# Reshaping a minibinder's interface with a bacterial chaperonin

The starting design is a 66-residue minibinder that rests two helices against the 10 kDa chaperonin from Bradyrhizobium.

Target sequence: MARVAVLEELSKAANPKLALKMKVGDLSKVSLMSNRVLVGIYIAPEKTKGGIIRTTGSLKEDVFQACVGLVLKKGATAFQDEPESNTFFHGQNVEDGDWVVFRPGDARRVQINGVDCRFIEDVLIDMVIDDPEIVTHDGK

Starting binder sequence: SRMARRRREFLEERRALVRASRRSLDENRAAPDYDPGVEAQQLREIPEVFAQLIRLYRAEMAEIAQ

Predicted complex (target, then binder):
């Protein structure tokens, strides 16, 4: 109710990281298996730069096609080298609170406390970015 | 350090939450369909949202300290 309204204002105030974290809540008792990464989905503001207002159907498609998310939690072996599979991260690391880019089809969709999330292997994350708004969809 | 960075982020997050809370109250107070029951609810629930922010911060800091 009022708490939800405040979180919506927080999202409008361009602090989407905090809004996602607060909506998802405490994950201290959630354990991710293996090298999996839990990502909370970033949805760009409804109003486009050209003033075109998106329909409800377009918004659902944006959730389905989302390719940017906030790392909420990592599995115990995420981003660790695995020589037996020839997997090396070369000192690269992804931390909780980082924005990442991935292919929508590479991730399992889940909802946590009503928040759209993705569950994905560490090797399938393509990019780490500072600002989620610099990424545009493939135009679907 | 990670702890110092996280503390700075928390201060920024708290500031953002203050602004969001103020804006939410202001928008309802200025609405043509103003409802004092909604304002009363907001005033009761805003402290709970700040408490949630603090709980999340404490959990994150404990994880960094391990």
């Amino acid at each position: 109710m009022a708490r939800v309204a405040v979180l919506e204002e927080l999202s409008k105030a361009a602090n989407p990281k905090l809004a996602l974290k607060m909506k998802v809540g405490d994950l201290s008792k959630v354990s991710l298996m293996s090298n999996r990464v839990l990502v909370g989905i970033y949805i760009a503001p409804e109003k486009t730069k050209g003033g075109i207002i998106r329909t409800t159907g377009s918004l659902k498609e944006d959730v389905f096609q989302a390719c940017v998310g906030l790392v909420l939690k990592k599995g115990a072996t995420a981003f660790q080298d695995e020589p037996e599979s020839n997997t090396f991260f070369h000192g690269q690391n992804v931390e909780d609170g980082d924005w990442v880019v991935f292919r929508p089809g590479d991730a399992r969709r889940v909802q946590i406390n009503g928040v759209d999330c993705r569950f994905i292997e560490d090797v399938l994350i393509d990019m780490v970015i500072d600002d989620p708004e610099i990424v545009t969809h493939d135009g679907k | 350090s990670r702890m110092a960075r996280r503390r700075r982020e928390f201060l920024e997050e708290r500031r953002a939450l203050v602004r969001a809370s103020r804006r939410s109250l202001d928008e309802n107070r200025a609405a043509p369909d103003y409802d004092p029951g909604v304002e009363a609810q907001q005033l009761r629930e805003i402290p709970e949202v700040f408490a949630q922010l603090i709980r999340l911060y404490r959990a994150e800091m404990a994880e960094i300290a391990q």

On binder helix 1, L17 meets target L10, while E13 lies against target L18 and pairs with target K21. On helix 2, Q52, L53 and L56 gather around target M22, and E60 also pairs with target K21. All structures and effects on binding here are computed judgments of a predicted interface, not measurements.

## The central contacts around target L18, K21 and M22

Round 1 makes two mutations in helix 2, G37E and V49T. G37 has no steady partner, and V49 grazes target V6 and M22. The pair is expected to reduce affinity sharply, and no reliable pose emerges. Threonine may be too polar for this hydrophobic patch, or the fold may depend on glycine.

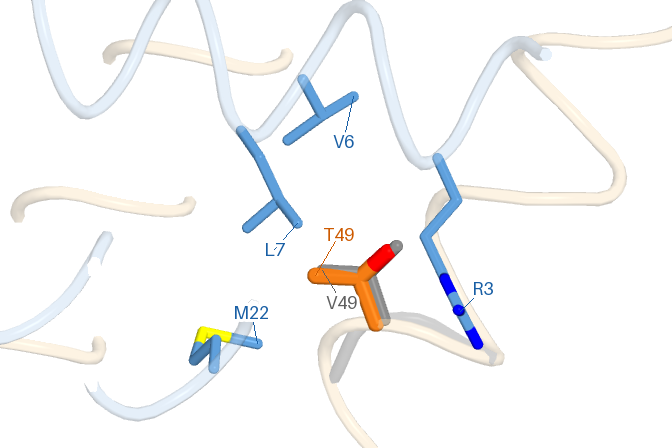
V49T overlaid on the earlier pose, with the old side chain gray, the new one orange and target V6, L7 and M22 blue. Only one of the repeated predictions is pictured each time, with dashes for its possible hydrogen bonds; only those that persist from model to model count as bonds in the text.

Round 2 combines E13K, at the contact with target L18 and K21, with E27I, which has no steady partner. The variant comes out far behind in the prediction, its placement uncertain. Lysine probably turns the salt bridge with target K21 into repulsion.

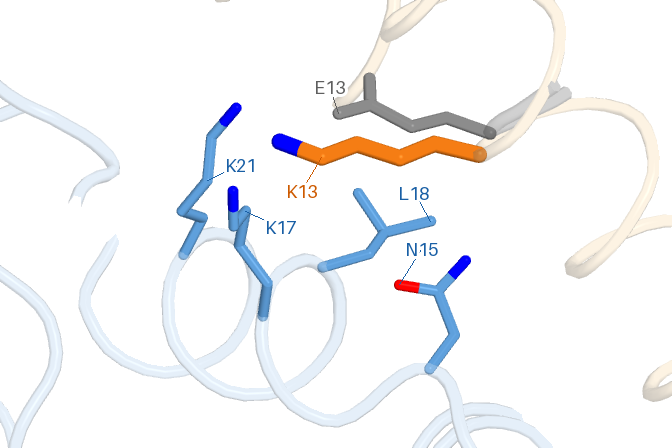
E13K overlaid on the earlier pose, near target L18 and K21.

Round 3 shortens that same acid with E13D and adds Q52H, where glutamine touches target M22 and hydrogen-bonds to its backbone. This is predicted to be beneficial, and the variant becomes the current lead. Both residues preserve the old contacts, and H52 also reaches target L7. Binder R6 no longer crowds the like charge of target K21, though binder E60 loses its bridge there. The ring's added packing may contribute, but neither mutation is tested alone.

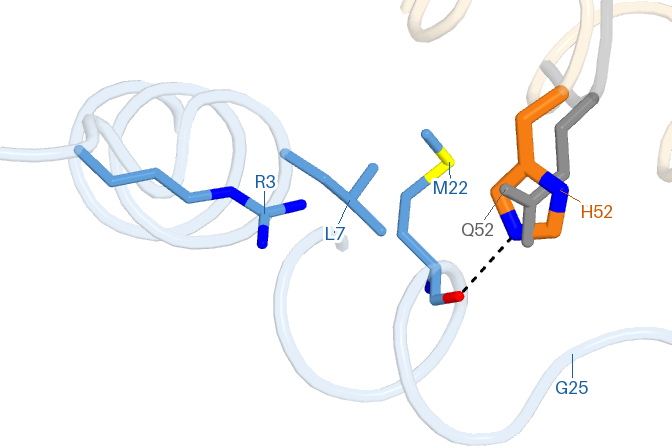
Q52H beside target L7 and M22.

In round 4, L53Y changes a contact with target M22, and A59I enlarges a residue that skims target D26 and S28. The pair is predicted to be neutral and is not kept. Y53 adds target L18 and I59 settles against target D26, but lost salt bridges from binder D13 and E63 may offset this, even with the E60 bridge restored.

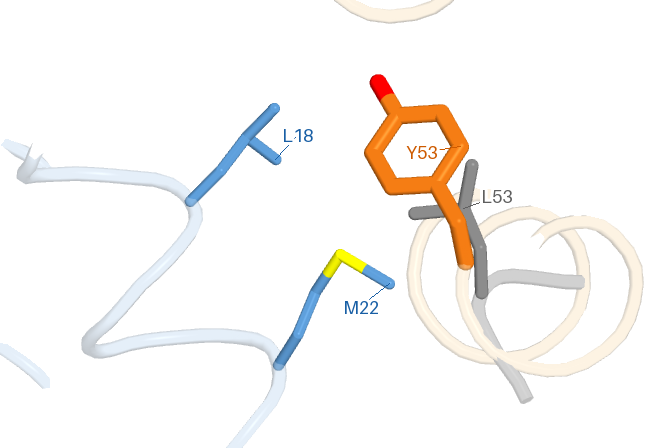
L53Y beside target L18 and M22.

## The target's E9 to A14 stretch and its G25 loop

Round 5 pairs S24Y, at the fringe of target E9 and L10, with L56N, where leucine covers target M22, G25 and D26. It is expected to hurt badly, and the binder cannot be placed reliably. Polar asparagine likely sacrifices leucine's packing, though tyrosine could also be too bulky.

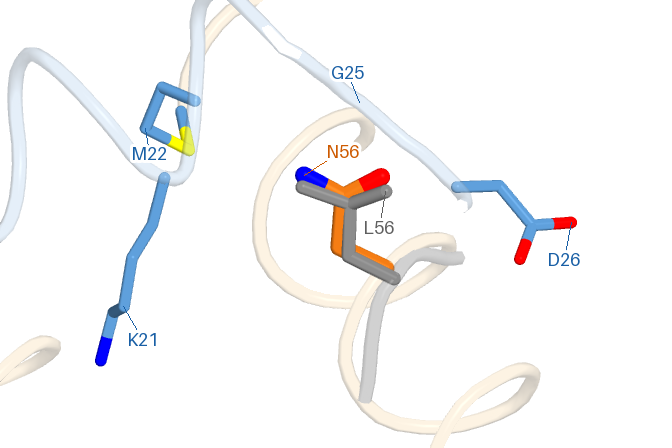
L56N near target M22, G25 and D26.

Round 6 introduces A20K, where alanine rests on target A13, and S24K, beside target E9 and L10. The lysines are predicted to be strongly deleterious, leaving no dependable pose. Despite the nearby acid, long charged chains may fit poorly against this largely nonpolar surface.

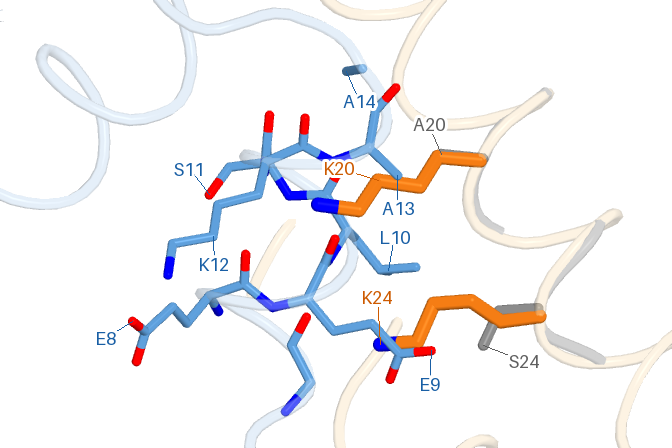
A20K and S24K overlaid on the earlier pose, near target E9, L10 and A13.

Round 7 tries A16R and A20M, replacing alanines that touch target A14 and A13, respectively. The variant comes out behind in the prediction. Both contacts survive, but binder D13 loses its salt bridge and H52 leaves target L7, suggesting that the longer chains disturb the fit elsewhere.

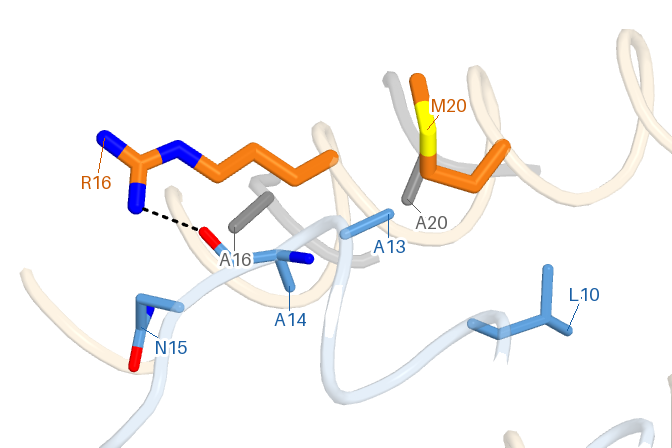
A16R and A20M beside target A13 and A14.

Round 8 combines S24H, near target E9 and L10, with E63R, whose glutamate touches target S28 and pairs with target K73. This is expected to reduce affinity. H24 gains packing against target L10, while R63 only brushes target K73 and D96. Reversing a charge opposite lysine is the likelier cost.

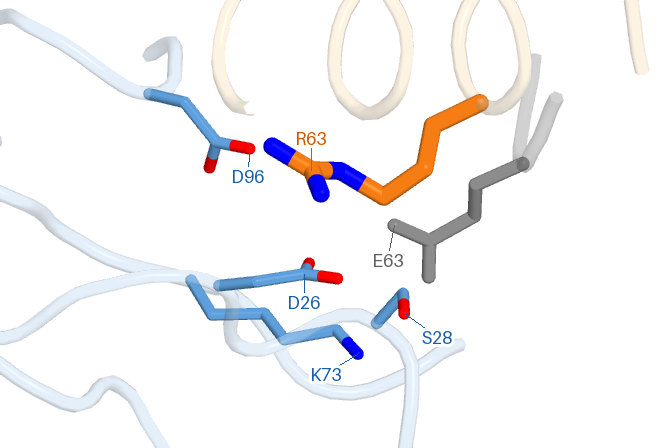
E63R near target S28, K73 and D96.

Round 9 brings G37L, H52Y and L56F. G37 lacks a steady partner, H52 contacts target L7 and M22, and L56 spans target M22, G25 and D26. The prediction puts the trio far behind, without a trustworthy pose. Two larger rings may overcrowd target M22, although losing glycine could matter too.

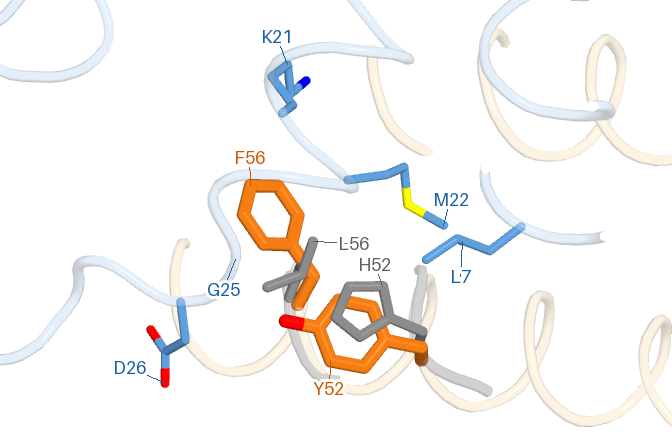
H52Y and L56F overlaid on the earlier pose, near target L7, M22 and D26.

In round 10, D13A removes the acid paired with target K21, and A20W enlarges the alanine on target A13. A large drop in affinity is predicted. Binder A13 still touches target L18, but the pose shifts, with W20 lying over target V6, E9 and L10 and binder V49 leaving target L7. Tryptophan may lever the binder aside just as a charge anchor disappears.

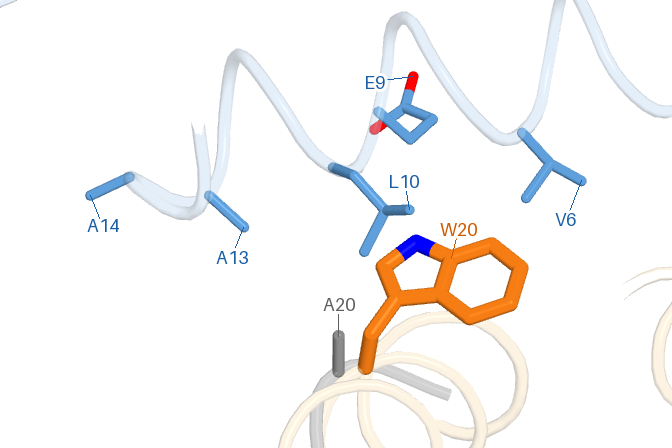
A20W near target V6, E9, L10 and A13.

## The target's N-terminal helix and the polar rim

Round 11 tests S21A and Q42Y, at residues that lightly touch target L10 and V6, respectively. The pair is expected to enhance affinity, and both join the current lead. A21 remains a glancing contact, whereas Y42 lies against target V6 and E9 and hydrogen-bonds to the latter. Tyrosine plausibly suits this mixed surface by offering both a ring and a hydroxyl, while alanine may steady helix 1.

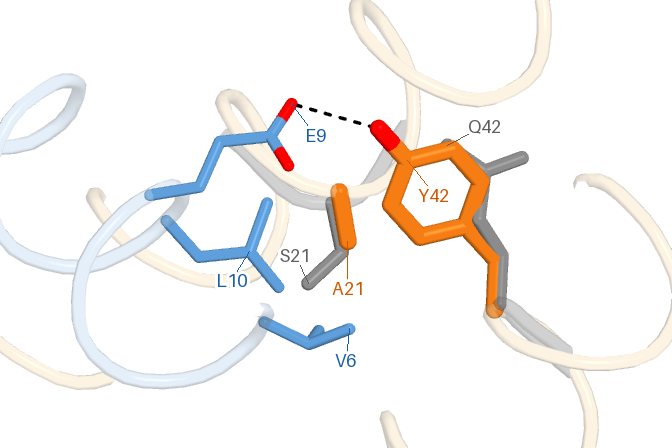
Q42Y and S21A beside target V6, E9 and L10.

Round 12 makes E45M and A59Y. E45 contacts target R3 and V6 and hydrogen-bonds to the R3 backbone, while A59 skims target D26 and S28. The result is predicted to be highly deleterious, with no convincing pose. Methionine cannot replace glutamate's polar grip, and tyrosine may crowd the loop.

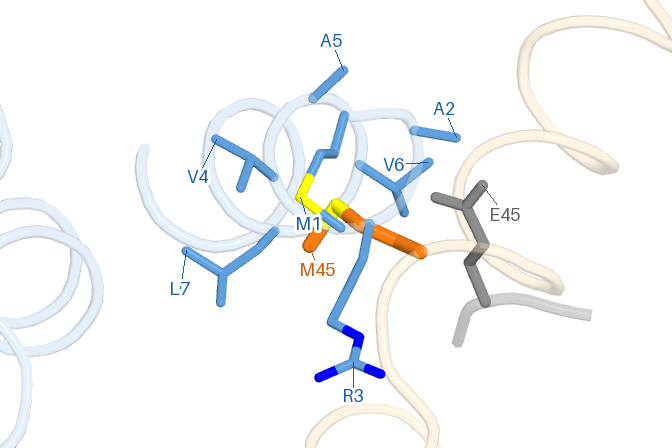
E45M overlaid on the earlier pose, near target R3 and V6.

Round 13 introduces A20I at target A13, A21E at the edge of target L10, and V49L over target V6 and L7. Together they are expected to hurt considerably. I20 moves to target L10, E21 finds no steady partner, and L49 trades target V6 for M22. Binder Y42 loses its hold on target E9, so added bulk may misalign the helices.

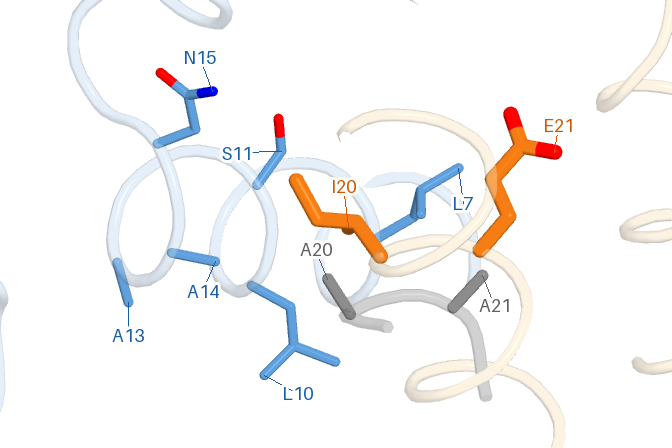
A20I and A21E near target L10 and A13.

Round 14 repeats A20I, opposite target A13, alongside E63W, at the salt bridge with target K73. This falls far behind in the prediction. I20 spreads across target E9, L10 and A13, but W63 has no lasting contact, and binder A16 and Y42 lose packing. The local gain apparently cannot repay these losses.

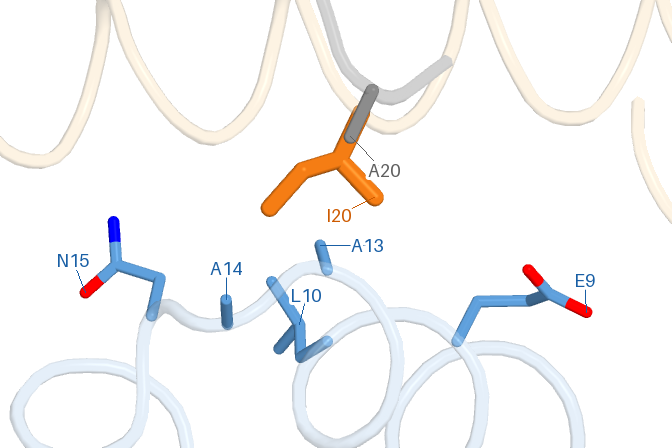
A20I beside target E9, L10 and A13.

Round 15 pairs D13M, at target L18 and K21, with A21G, at the margin of target L10. Affinity is expected to fall. M13 lies along target K17, L18 and K21 without a salt bridge, and G21 stays marginal. Packing may substitute poorly for charge pairing, and glycine may loosen the helix.

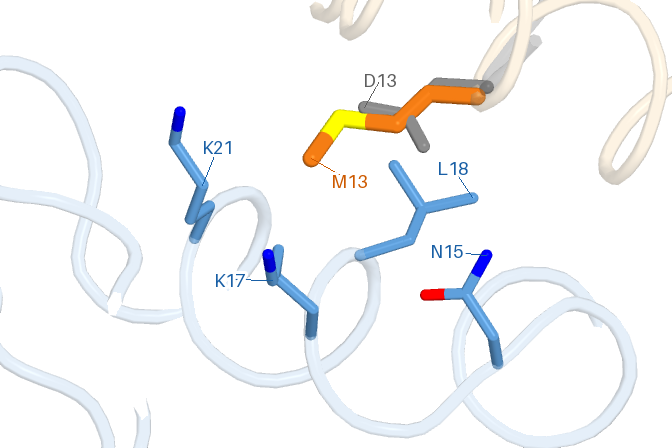
D13M beside target K17, L18 and K21.

Round 16 combines R5K, S24I and A59S. R5 pairs with target D98, S24 grazes target E9 and L10, and A59 grazes target D26 and S28. The variant comes out ahead in the prediction, and all three enter the current lead. K5 gives up the bridge and merely brushes target E95, but I24 nestles against target E9 and L10, and S59 hydrogen-bonds to target D26 and S28. Both the hydrophobic filling and the small polar group could contribute.

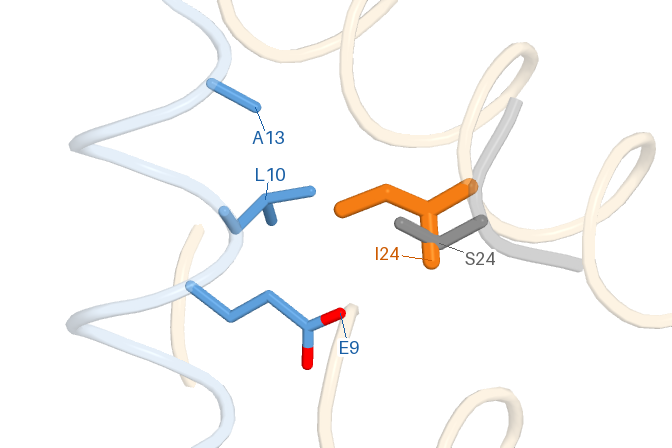
S24I beside target E9, L10 and A13.

## The face around target L10

Round 17 tries L17F, where leucine touches target L10 and L18, and Y42E, where tyrosine holds target V6 and E9. It is expected to reduce affinity greatly. F17 keeps the same partners, but E42 sets a negative charge beside target E9, and binder D13 loses its bridge. Repulsion in place of a hydrogen bond is a likely cause.

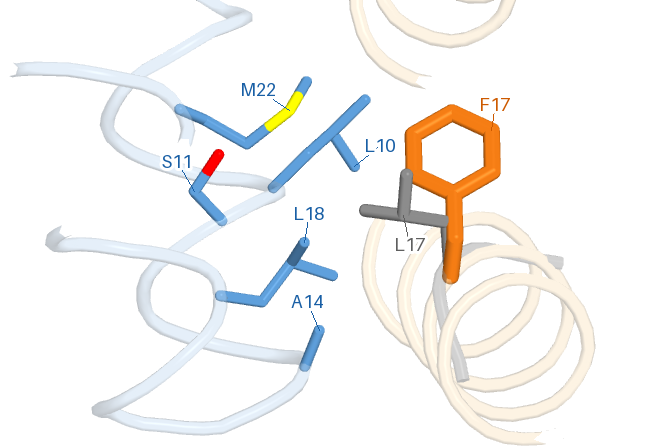
L17F near target L10 and L18.

Round 18 installs A20F and L56Y. A20 now touches target L10, A13 and A14, while L56 covers target M22, G25 and D26. The pair is predicted to be severely deleterious, and the pose is unresolved. Either site may be too tight for a ring.

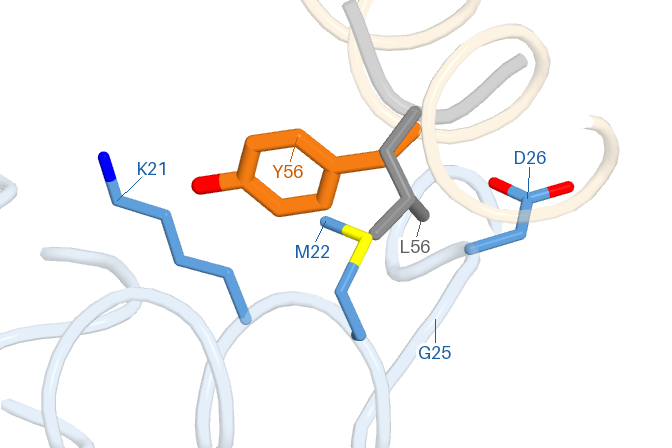
L56Y overlaid on the earlier pose, near target M22, G25 and D26.

Round 19 changes the same alanine with A20L and adds E63D, shortening the acid that meets target S28 and K73. This is expected to hurt. L20 contacts target E9 and L10, binder R23 loses its hydrogen bond to the target A13 backbone, and D63 only skims target S28. Leucine probably displaces its neighbours, and aspartate may be too short to reach the lysine.

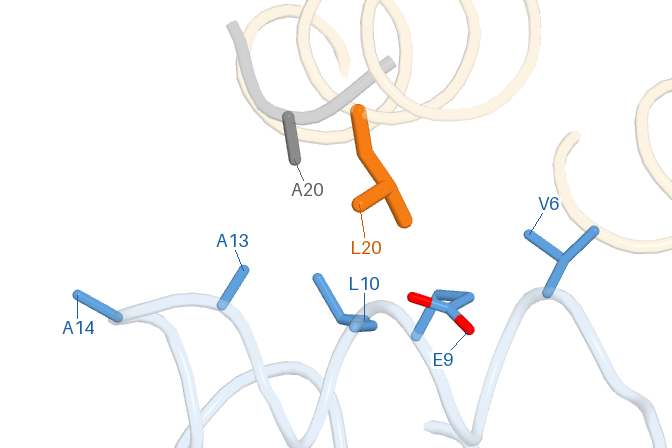
A20L near target E9, L10 and A13.

## The whole interface

The best design is the lead from round 16, which comes out far ahead of the start in the prediction. It carries R5K, E13D, S21A, S24I, Q42Y, Q52H and A59S.

Final binder sequence: SRMAKRRREFLEDRRALVRAARRILDENRAAPDYDPGVEAQYLREIPEVFAHLIRLYRSEMAEIAQ

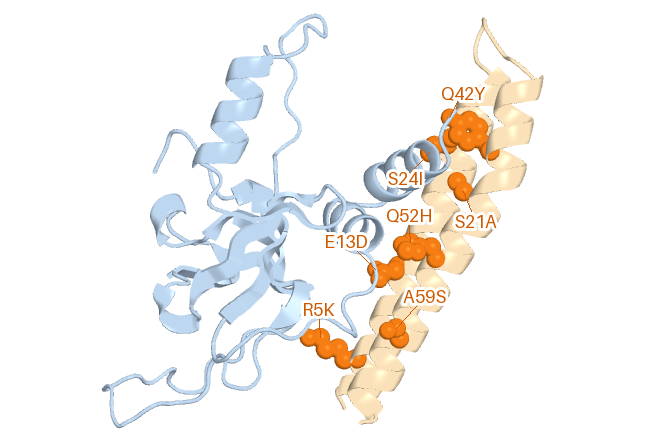
The final complex, with the target pale blue, the binder pale orange and side chains that differ from the start as orange spheres.

Because mutations always come in groups, the preferences of single positions are inferences. The predictions favor a hydrophobic centre of moderately sized side chains: binder L17, I24, I46 and V49 around target L10, and binder H52, L53 and L56 around target M22. Binder position 20 appears to need a small residue, since every variant that enlarges its alanine falls behind.

Around this centre, the predictions favor matched polar groups on the binder: an acid at 13 for target K21, tyrosine at 42 for target V6 and E9, glutamate at 45 near target R3, serine at 59 for target D26 and S28, and glutamate at 63 for target K73. They disfavor positive charges facing those lysines, an acid facing target E9, and asparagine or aromatic rings at binder position 56.